User: What is the starting design, and how does it sit on the target, a WG repeat-containing protein from Prevotella sp. tf2-5?

Target: MCNMKEEQDLIPYSDDNSKMGYKNLQGQIVIPAQWNMVYNFHEGLAMVQNWQYGFIDKTGKVVIPLEWDNCESFSEGLAVVERDGKCGYVNKSGELVIPLVWNYAHPFYKGRAIVFDDKQRYIDKEGNVIWTRERTAPQMIKISDTCEMDINDMVIIEDLNELGDVVDSEEFFKAIDDILEGNGKKGTSDK

Starting binder: NSDYFKGVKNMKEYVEAMIEFLQKMLSMLEQDKGKGNEKLKQFLISIIKKKIEFLQKKLARMQ

Co-folded model of the target and the binder:
């Protein structure tokens, strides 16, 4: 996940000058067009951009100044921010609670986030490394009689899941197992 | 695994590397003529396509 889709009551719009703001579901302007780009609200804040990124609340008040080179939407109370090629995380007050030490960072999901410095790691909300991915021998899953895929590559695909920047590996692989079993179980041949 | 990201220096390079990785996987799956689990193959193709689109949009907004 865990960019689970929120119901949107403020919808982005562009004016005649290619500036963006938000309308309500009735089409009335709530936040006047004033930014080069705006994004959907997540957890009460929305990312906005001119040259740099910041965050506004639903009244249009700038809560986190537009001083970040890149950002991600809020997830579980924290948002990825990047400055000078390093990523960290801010809280909803704009305080940098996880320092800018990562070359790449995913939003938080179920209390953890995937980050990368020279290795792929999981961190908790305090920034402590709780797991580091180590190289393992390939474990091949047969897709067809002429195509195999390394399960390590499937884990990477899962980690990049669009529906949540981090999807629980168990849920992803459960879906794979369910598809492989169809309506039957792999062990049903043990009669 | 982490070897795909060796030498990556920033968020933009990471996203570029991931798009390349995913495009290679997608090509392999789409060009596969073998007989096998078509449902699994199409599930993987679907997820990979969505992730590429997401990453391409992300890359387009990066400095």
């Amino acid at each position: 996940m865990c960019n689970m889709k929120e119901e949107q009551d403020l919808i982005p719009y562009s004016d005649d000058n290619s500036k963006m703001g938000y309308k309500n579901l009735q089409g009335q302007i709530v936040i006047p067009a004033q930014w080069n780009m705006v994004y959907n609200f997540h957890e009460g804040l929305a990312m906005v951009q001119n040259w740099q990124y910041g965050f506004i609340d639903k009244t249009g008040k700038v809560v986190i100044p537009l001083e970040w080179d890149n950002c991600e939407s809020f997830s579980e109370g924290l948002a990825v921010v990047e400055r000078d090629g390093k990523c960290g995380y801010v809280n909803k007050s704009g305080e940098l609670v996880i320092p800018l030490v990562w070359n790449y960072a995913h939003p938080f999901y179920k209390g953890r986030a995937i980050v990368f410095d020279d290795k792929q790691r999981y961190i908790d909300k305090e920034g402590n490394v709780i797991w580091t991915r180590e190289r393992t021998a390939p474990q091949m899953i047969k897709i067809s009689d002429t195509c195999e895929m390394d399960i390590n590559d499937m884990v990477i695909i899962e980690d990049l899941n669009e529906l949540g920047d981090v999807v629980d590996s168990e849920e992803f692989f459960k879906a794979i197992d369910d598809i492989l079993e169809g309506n039957g179980k792999k062990g049903t041949s043990d009669k | 695994n982490s070897d795909y990201f060796k030498g990556v220096k920033n968020m933009k390079e990471y996203v570029e590397a991931m798009i390349e990785f995913l495009q290679k996987m997608l090509s392999m799956l789409e060009q596969d003529k073998g007989k096998g689990n078509e449902k699994l193959k199409q599930f993987l193709i679907s997820i990979i396509k969505k992730k590429i689109e997401f990453l391409q949009k992300k890359l387009a907004r990066m400095q």

Reply: It is a minibinder with two helices. Its opening loop and first helix run from the target's Tyr104 and Phe116 toward Ile156 and Met149, and its middle loop hydrogen-bonds to target residues 144 to 146. The second helix passes the target's Ile179, Phe172 and Leu160 and ends near Glu72. All structures and outcomes here are computed, not measured, with each effect judged by comparing predicted interfaces.

User: Tighter or looser binding after M62Q?

Reply: Neither, really, in the prediction. Methionine and glutamine at this end of the binder both only graze the target's Asn70, so there seems little to gain or lose. The starting design stays.

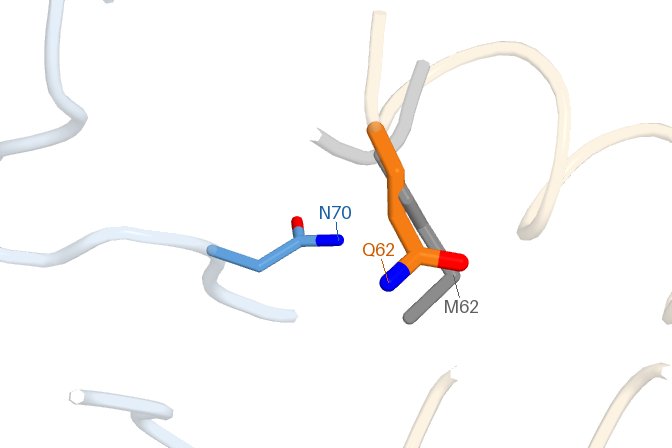
M62Q beside the target's Asn70, with the old side chain gray, the new one orange and target residues blue. In every panel, a dashed line is a polar contact in that particular model; the description keeps to bonds found in a majority of the models.

User: Does M11I+Y14F enhance affinity over the best design so far?

Reply: No, predicted affinity is diminished, and the candidate has no reliable pose. The binder's Met11 normally nestles among the target's Glu82, Cys87 and Tyr104, while Tyr14 lies against Tyr104 and Phe116. Shorter, branched isoleucine may fit poorly, or the lost hydroxyl may matter; the pairing leaves that open.

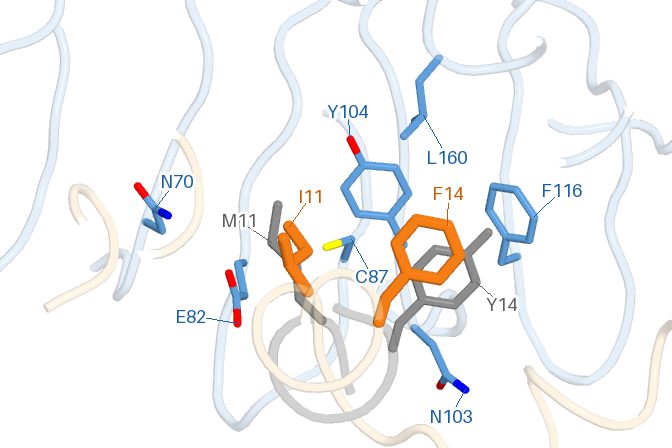
M11I+Y14F near the target's Glu82, Cys87, Tyr104 and Phe116.

User: Does binding go down after D3P+F5M?

Reply: No, it is predicted to stay level, so neither swap is kept. In the binder's opening loop, proline gives up the salt bridge to the target's Arg135, while methionine keeps contact with Phe116 but not Ile156. That salt bridge appears dispensable here.

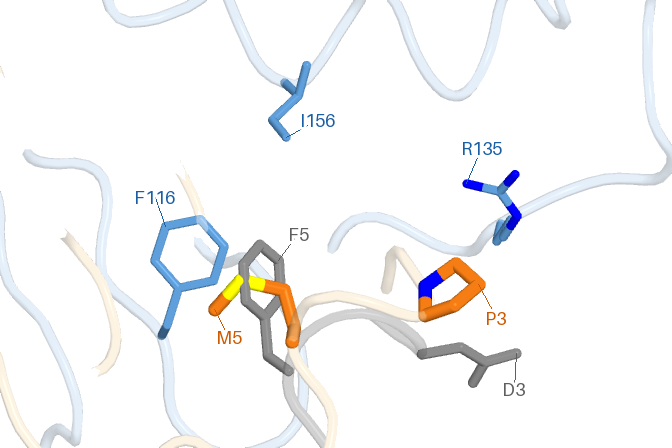
D3P+F5M with the target's Phe116, Arg135 and Ile156.

User: Is complex formation favoured or disfavoured by K58N+R61A?

Reply: Disfavoured, in the prediction, with no dependable pose. Late in the second helix, the binder's Lys58 and Arg61 both form salt bridges with the target's Glu72. Removing both positive charges plausibly releases that end, though their shares cannot be separated.

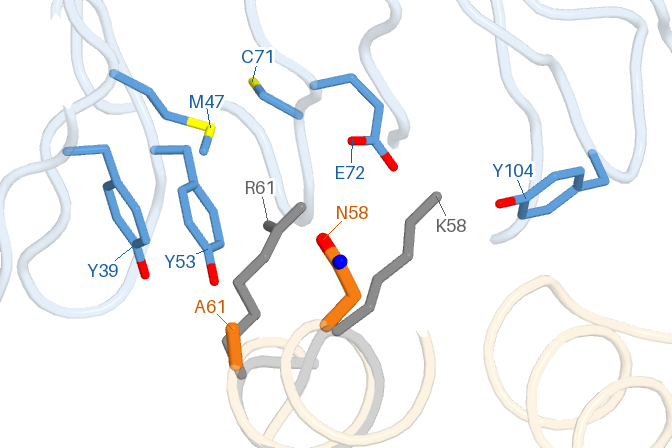
K58N+R61A laid onto the earlier design's pose, near the target's Tyr39, Glu72 and Tyr104.

User: Tighter or looser with I47W+K50N?

Reply: Predicted looser, and the placement is uncertain. In the second helix, the binder's Ile47 only brushes the target's Ile157, and Lys50 has no steady partner. Tryptophan may be too bulky, but those sparse contacts do not explain the loss.

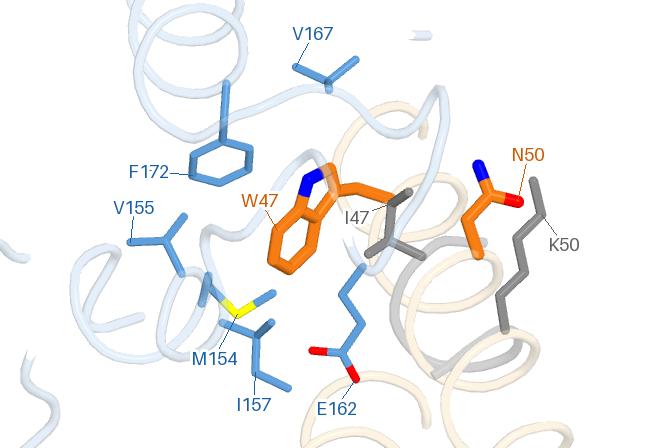
I47W+K50N near the target's Ile157, Val167 and Phe172.

User: Does D32L+K51H improve affinity?

Reply: No, computed affinity falls sharply, and no convincing pose emerges. The binder's Asp32 hydrogen-bonds from the middle loop to the target's Ser144 and Thr146, which a leucine side chain cannot do. Its Lys51 reaches the target backbone at Leu160 and Asn161, perhaps too far for histidine. Either swap could be responsible.

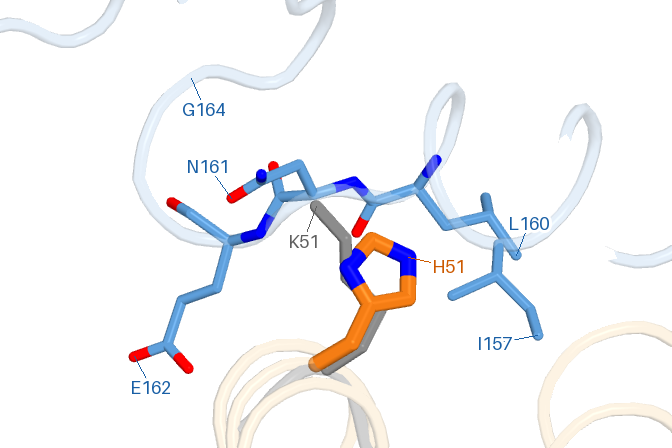
K51H laid onto the earlier design's pose, near the target's Ile157, Leu160 and Asn161.

User: Does binding drop after Y14I+K50R?

Reply: Yes, the modelled binding drops. The binder's Ile14 touches the target's Asn103 and Tyr104 but misses Phe116, which tyrosine reaches. Arg50 gains a salt bridge to the target's Asp165, while the binder's Met11 and Lys58 lose hydrogen bonds. The new charge pair apparently cannot offset those losses.

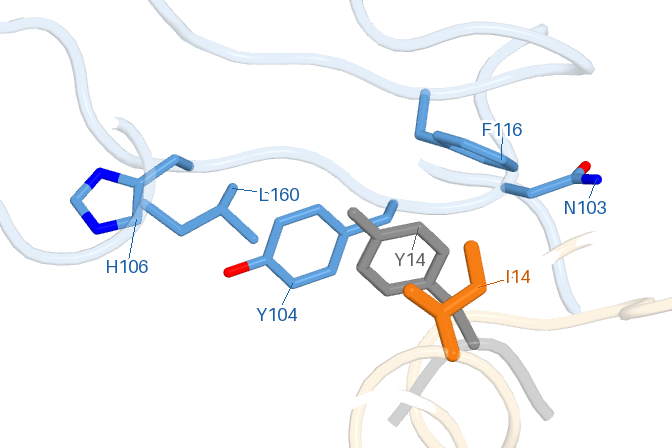
Y14I beside the target's Asn103, Tyr104 and Phe116.

User: Does N1Q+Q23E favour or disfavour the complex?

Reply: Neither; predicted formation is unaffected. The binder's Asn1 merely skims the target's Arg135 and Asp153, and Gln1 finds no lasting partner. Position 23, in the first helix, has none before or after, which probably explains the tolerance. The starting design still stands.

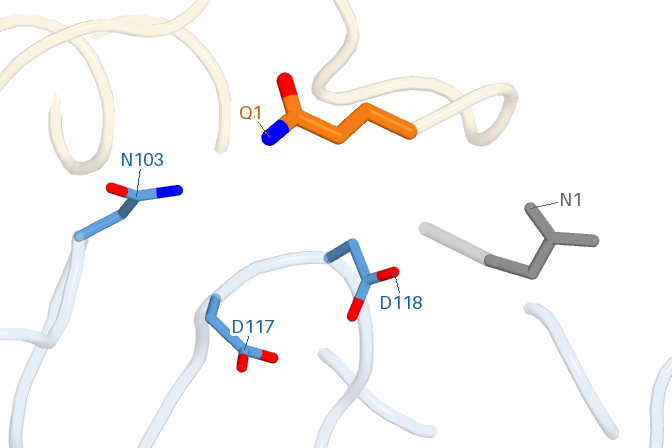
N1Q, with the old binder laid onto the new pose, near the target's Asn103, Asp117 and Asp118.

User: Tighter or looser after L40I?

Reply: Tighter, as predicted, making this the best design so far. Early in the binder's second helix, leucine touches the target's Ile143, Ile176, Ile179 and Leu180; isoleucine rests on Asp178 and Ile179. Farther off, the binder's Val8 gains contact with the target's Phe116, and Tyr14 hydrogen-bonds to Gln120. The benefit may come from a shift in overall seating.

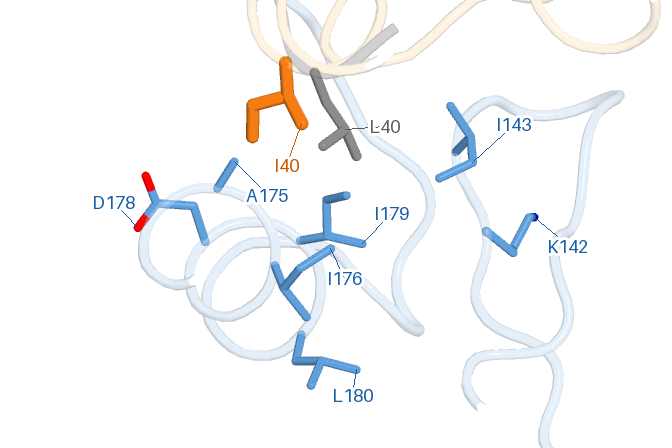
L40I among the target's Ile143, Ile176, Asp178, Ile179 and Leu180.

User: With L40I carried forward, does V8L enhance affinity?

Reply: No, expected affinity is diminished. The binder's Val8 lies against the target's Phe116 and bonds through its backbone to Asn103. Leucine loses both, hardly touching Asn103, and the binder's Met11 loses its own backbone bond there. The larger side chain may push this loop out of place.

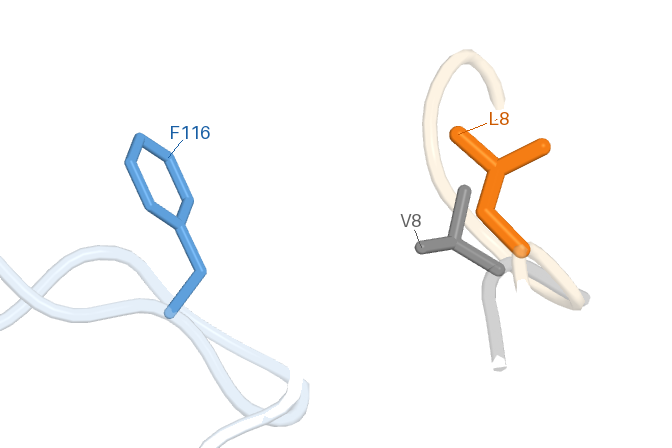
V8L beside the target's Phe116.

User: Does K51Q weaken binding?

Reply: Yes, in the prediction. In the best design so far, the binder's Lys51 forms a salt bridge with the target's Asp159 and leans on Leu160. Glutamine instead touches Ile157 and bonds to the Val155 backbone. A shorter, neutral side chain probably suits this acidic stretch less well.

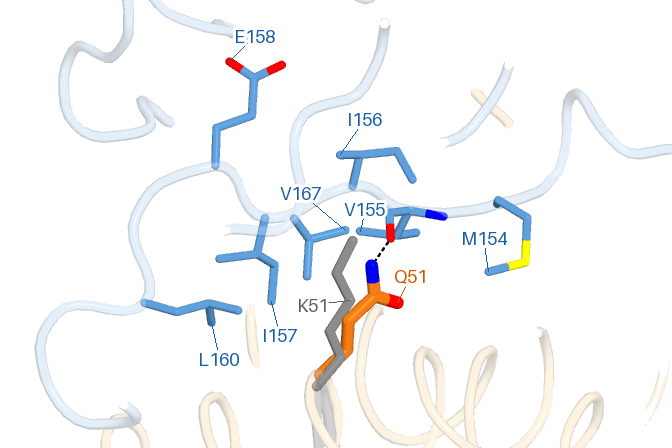
K51Q near the target's Val155, Ile157 and Leu160.

User: Is the complex favoured or disfavoured by F5L+F21L?

Reply: Favoured, according to the prediction, and both swaps are carried forward. The binder's Leu5 keeps the target's Phe116 and adds Gln120, while Leu21, in the first helix, keeps Asp153 and Ile156. The binder's Met25 also reaches the target's Met154. Smaller hydrophobic side chains may seat better, but neither swap can take the credit alone.

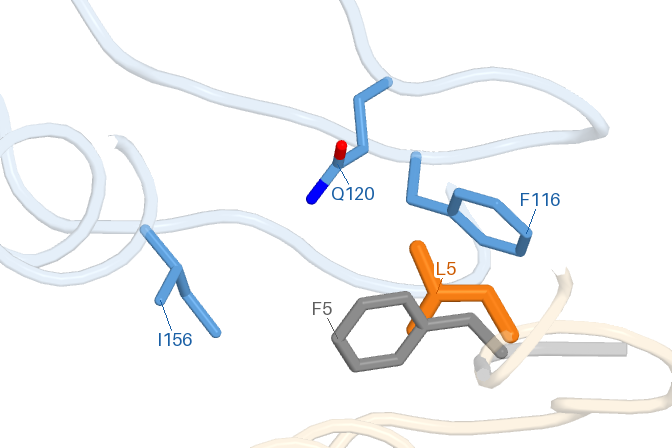
F5L with the target's Phe116, Gln120 and Ile156.

User: Tighter or looser with L44F?

Reply: Looser, by the prediction. In the binder's second helix, Leu44 touches the target's Met154, and phenylalanine adds Phe172, Ala175, Ile176 and Ile179. However, the binder's Tyr14 loses the target's Phe116 and Gln120, and Lys51 loses its bond to the Leu160 backbone. Here, richer local packing seems to cost contacts elsewhere.

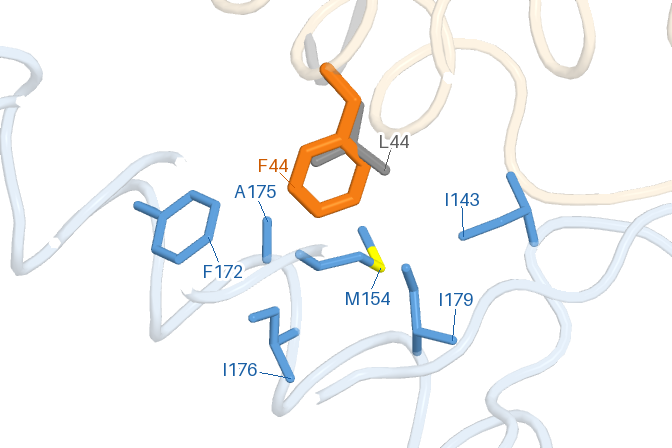
L44F among the target's Met154, Phe172, Ala175, Ile176 and Ile179.

User: Does L5E raise affinity over the best design so far?

Reply: No, predicted affinity is greatly diminished. The binder's Leu5 covers the target's Phe116 and Gln120, whereas glutamate makes no stable contact. Burying a charge against an aromatic ring is costly, so this position probably needs a nonpolar side chain, like the earlier phenylalanine and methionine.

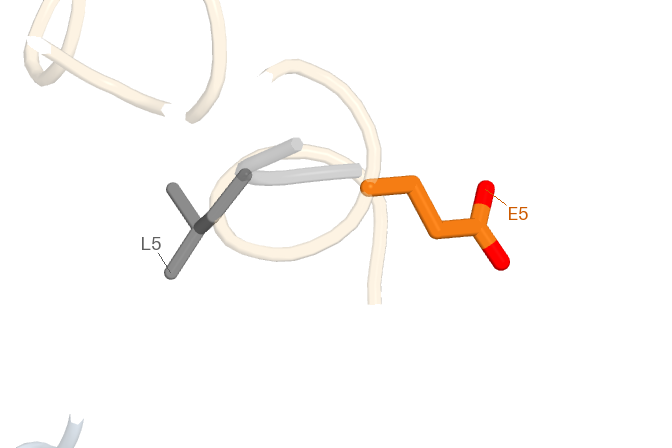
L5E, with the old binder laid onto the new pose and no target residue close enough to be drawn.

User: Does binding go down after R61K?

Reply: Yes, the computed drop is large. The binder's Arg61 lies on the target's Tyr39 and Met47, bonds to the Cys71 backbone and forms a salt bridge with Glu72. Lysine keeps only Tyr39 and a bond from its own backbone to the target's Tyr53. The charge is unchanged, so arginine's reach and broad hydrogen-bonding tip probably matter.

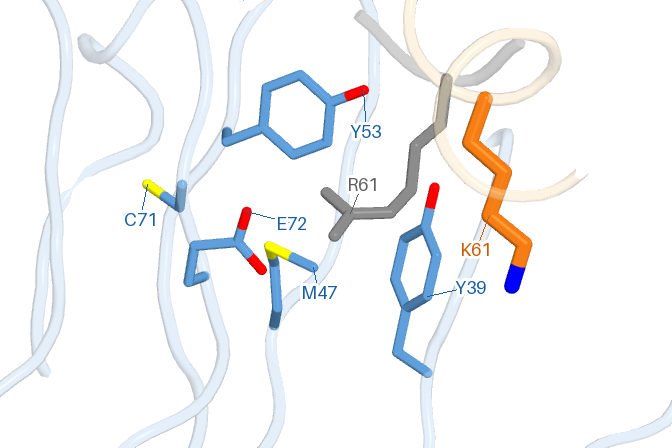
R61K among the target's Tyr39, Met47, Tyr53, Cys71 and Glu72.

User: Is complex formation favoured or disfavoured by L44I+K51Y?

Reply: It is predicted to be disfavoured. The binder's Ile44 trades the target's Met154 for Phe172. Tyr51 still touches the target's Leu160, but loses lysine's backbone bond there and its salt bridge, by now with Asp165. That fits a preference for lysine, although L44I may contribute.

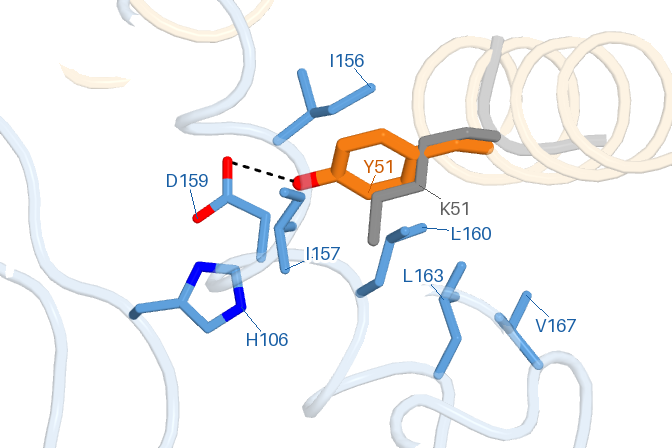
K51Y near the target's Ile157, Asp159, Leu160 and Val167.

User: Tighter or looser after L44F+F54V?

Reply: Predicted tighter, and both swaps are kept. The binder's Phe44 spans the target's Met154, Phe172, Ala175 and Ile179. Farther along that helix, Val54 touches the target's Asp165 where phenylalanine touched Glu162, and Lys51 gains a hydrogen bond to Asn161. Since L44F alone fares worse, shrinking position 54 may let the helix accommodate the ring. F54V has no candidate of its own.

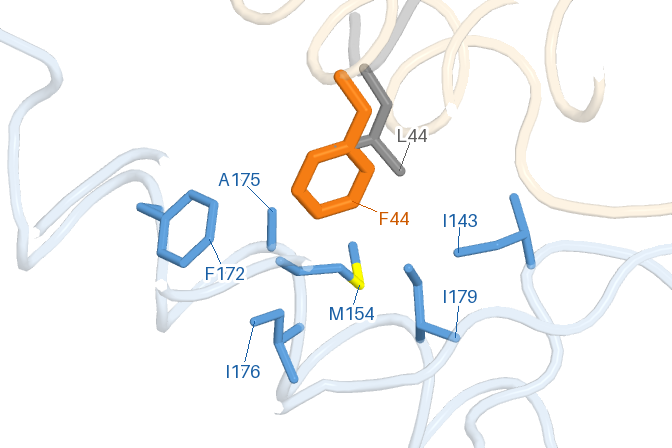
L44F with the target's Met154, Phe172, Ala175 and Ile179.

User: Which design is best overall?

Reply: That last candidate, carrying F5L+F21L+L40I+L44F+F54V. Its modelled interface is confident, and its predicted binding is far better than the starting design's.

Final binder: NSDYLKGVKNMKEYVEAMIELLQKMLSMLEQDKGKGNEKIKQFFISIIKKKIEVLQKKLARMQ

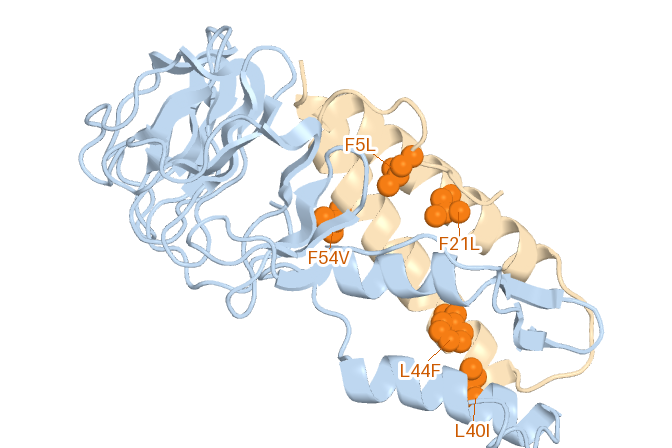
The whole final complex, with the target pale blue, the binder pale orange and the side chains that differ from the start as orange spheres.

User: What does this target want from a binder?

Reply: The predictions favour hydrophobic contact along the binder, secured by well-placed positive charges. The target's Phe116 region suits a nonpolar side chain at binder position 5 and a compact valine at 8. Binder Arg61 suits the site around the target's Glu72, and Lys51 the acidic stretch near Asp165. These positions have support from single swaps, as does isoleucine at 40, against the target's Ile179.

The predictions also favour Leu5 together with Leu21, and Phe44 on the target's Met154 and Phe172 when accompanied by Val54. On weaker evidence from paired swaps, they favour keeping the binder's Met11 and Tyr14 against the target's Tyr104, Asp32 for hydrogen bonds to Ser144 and Thr146, and Lys58 beside Glu72. Binder positions 1, 3, 23 and 62 look tolerant.

They argue against glutamate at binder position 5, leucine at 8, neutral replacements at 51 and even lysine at 61. Extra contacts at one position are no guarantee of a gain, since the rest of the binder has to stay seated.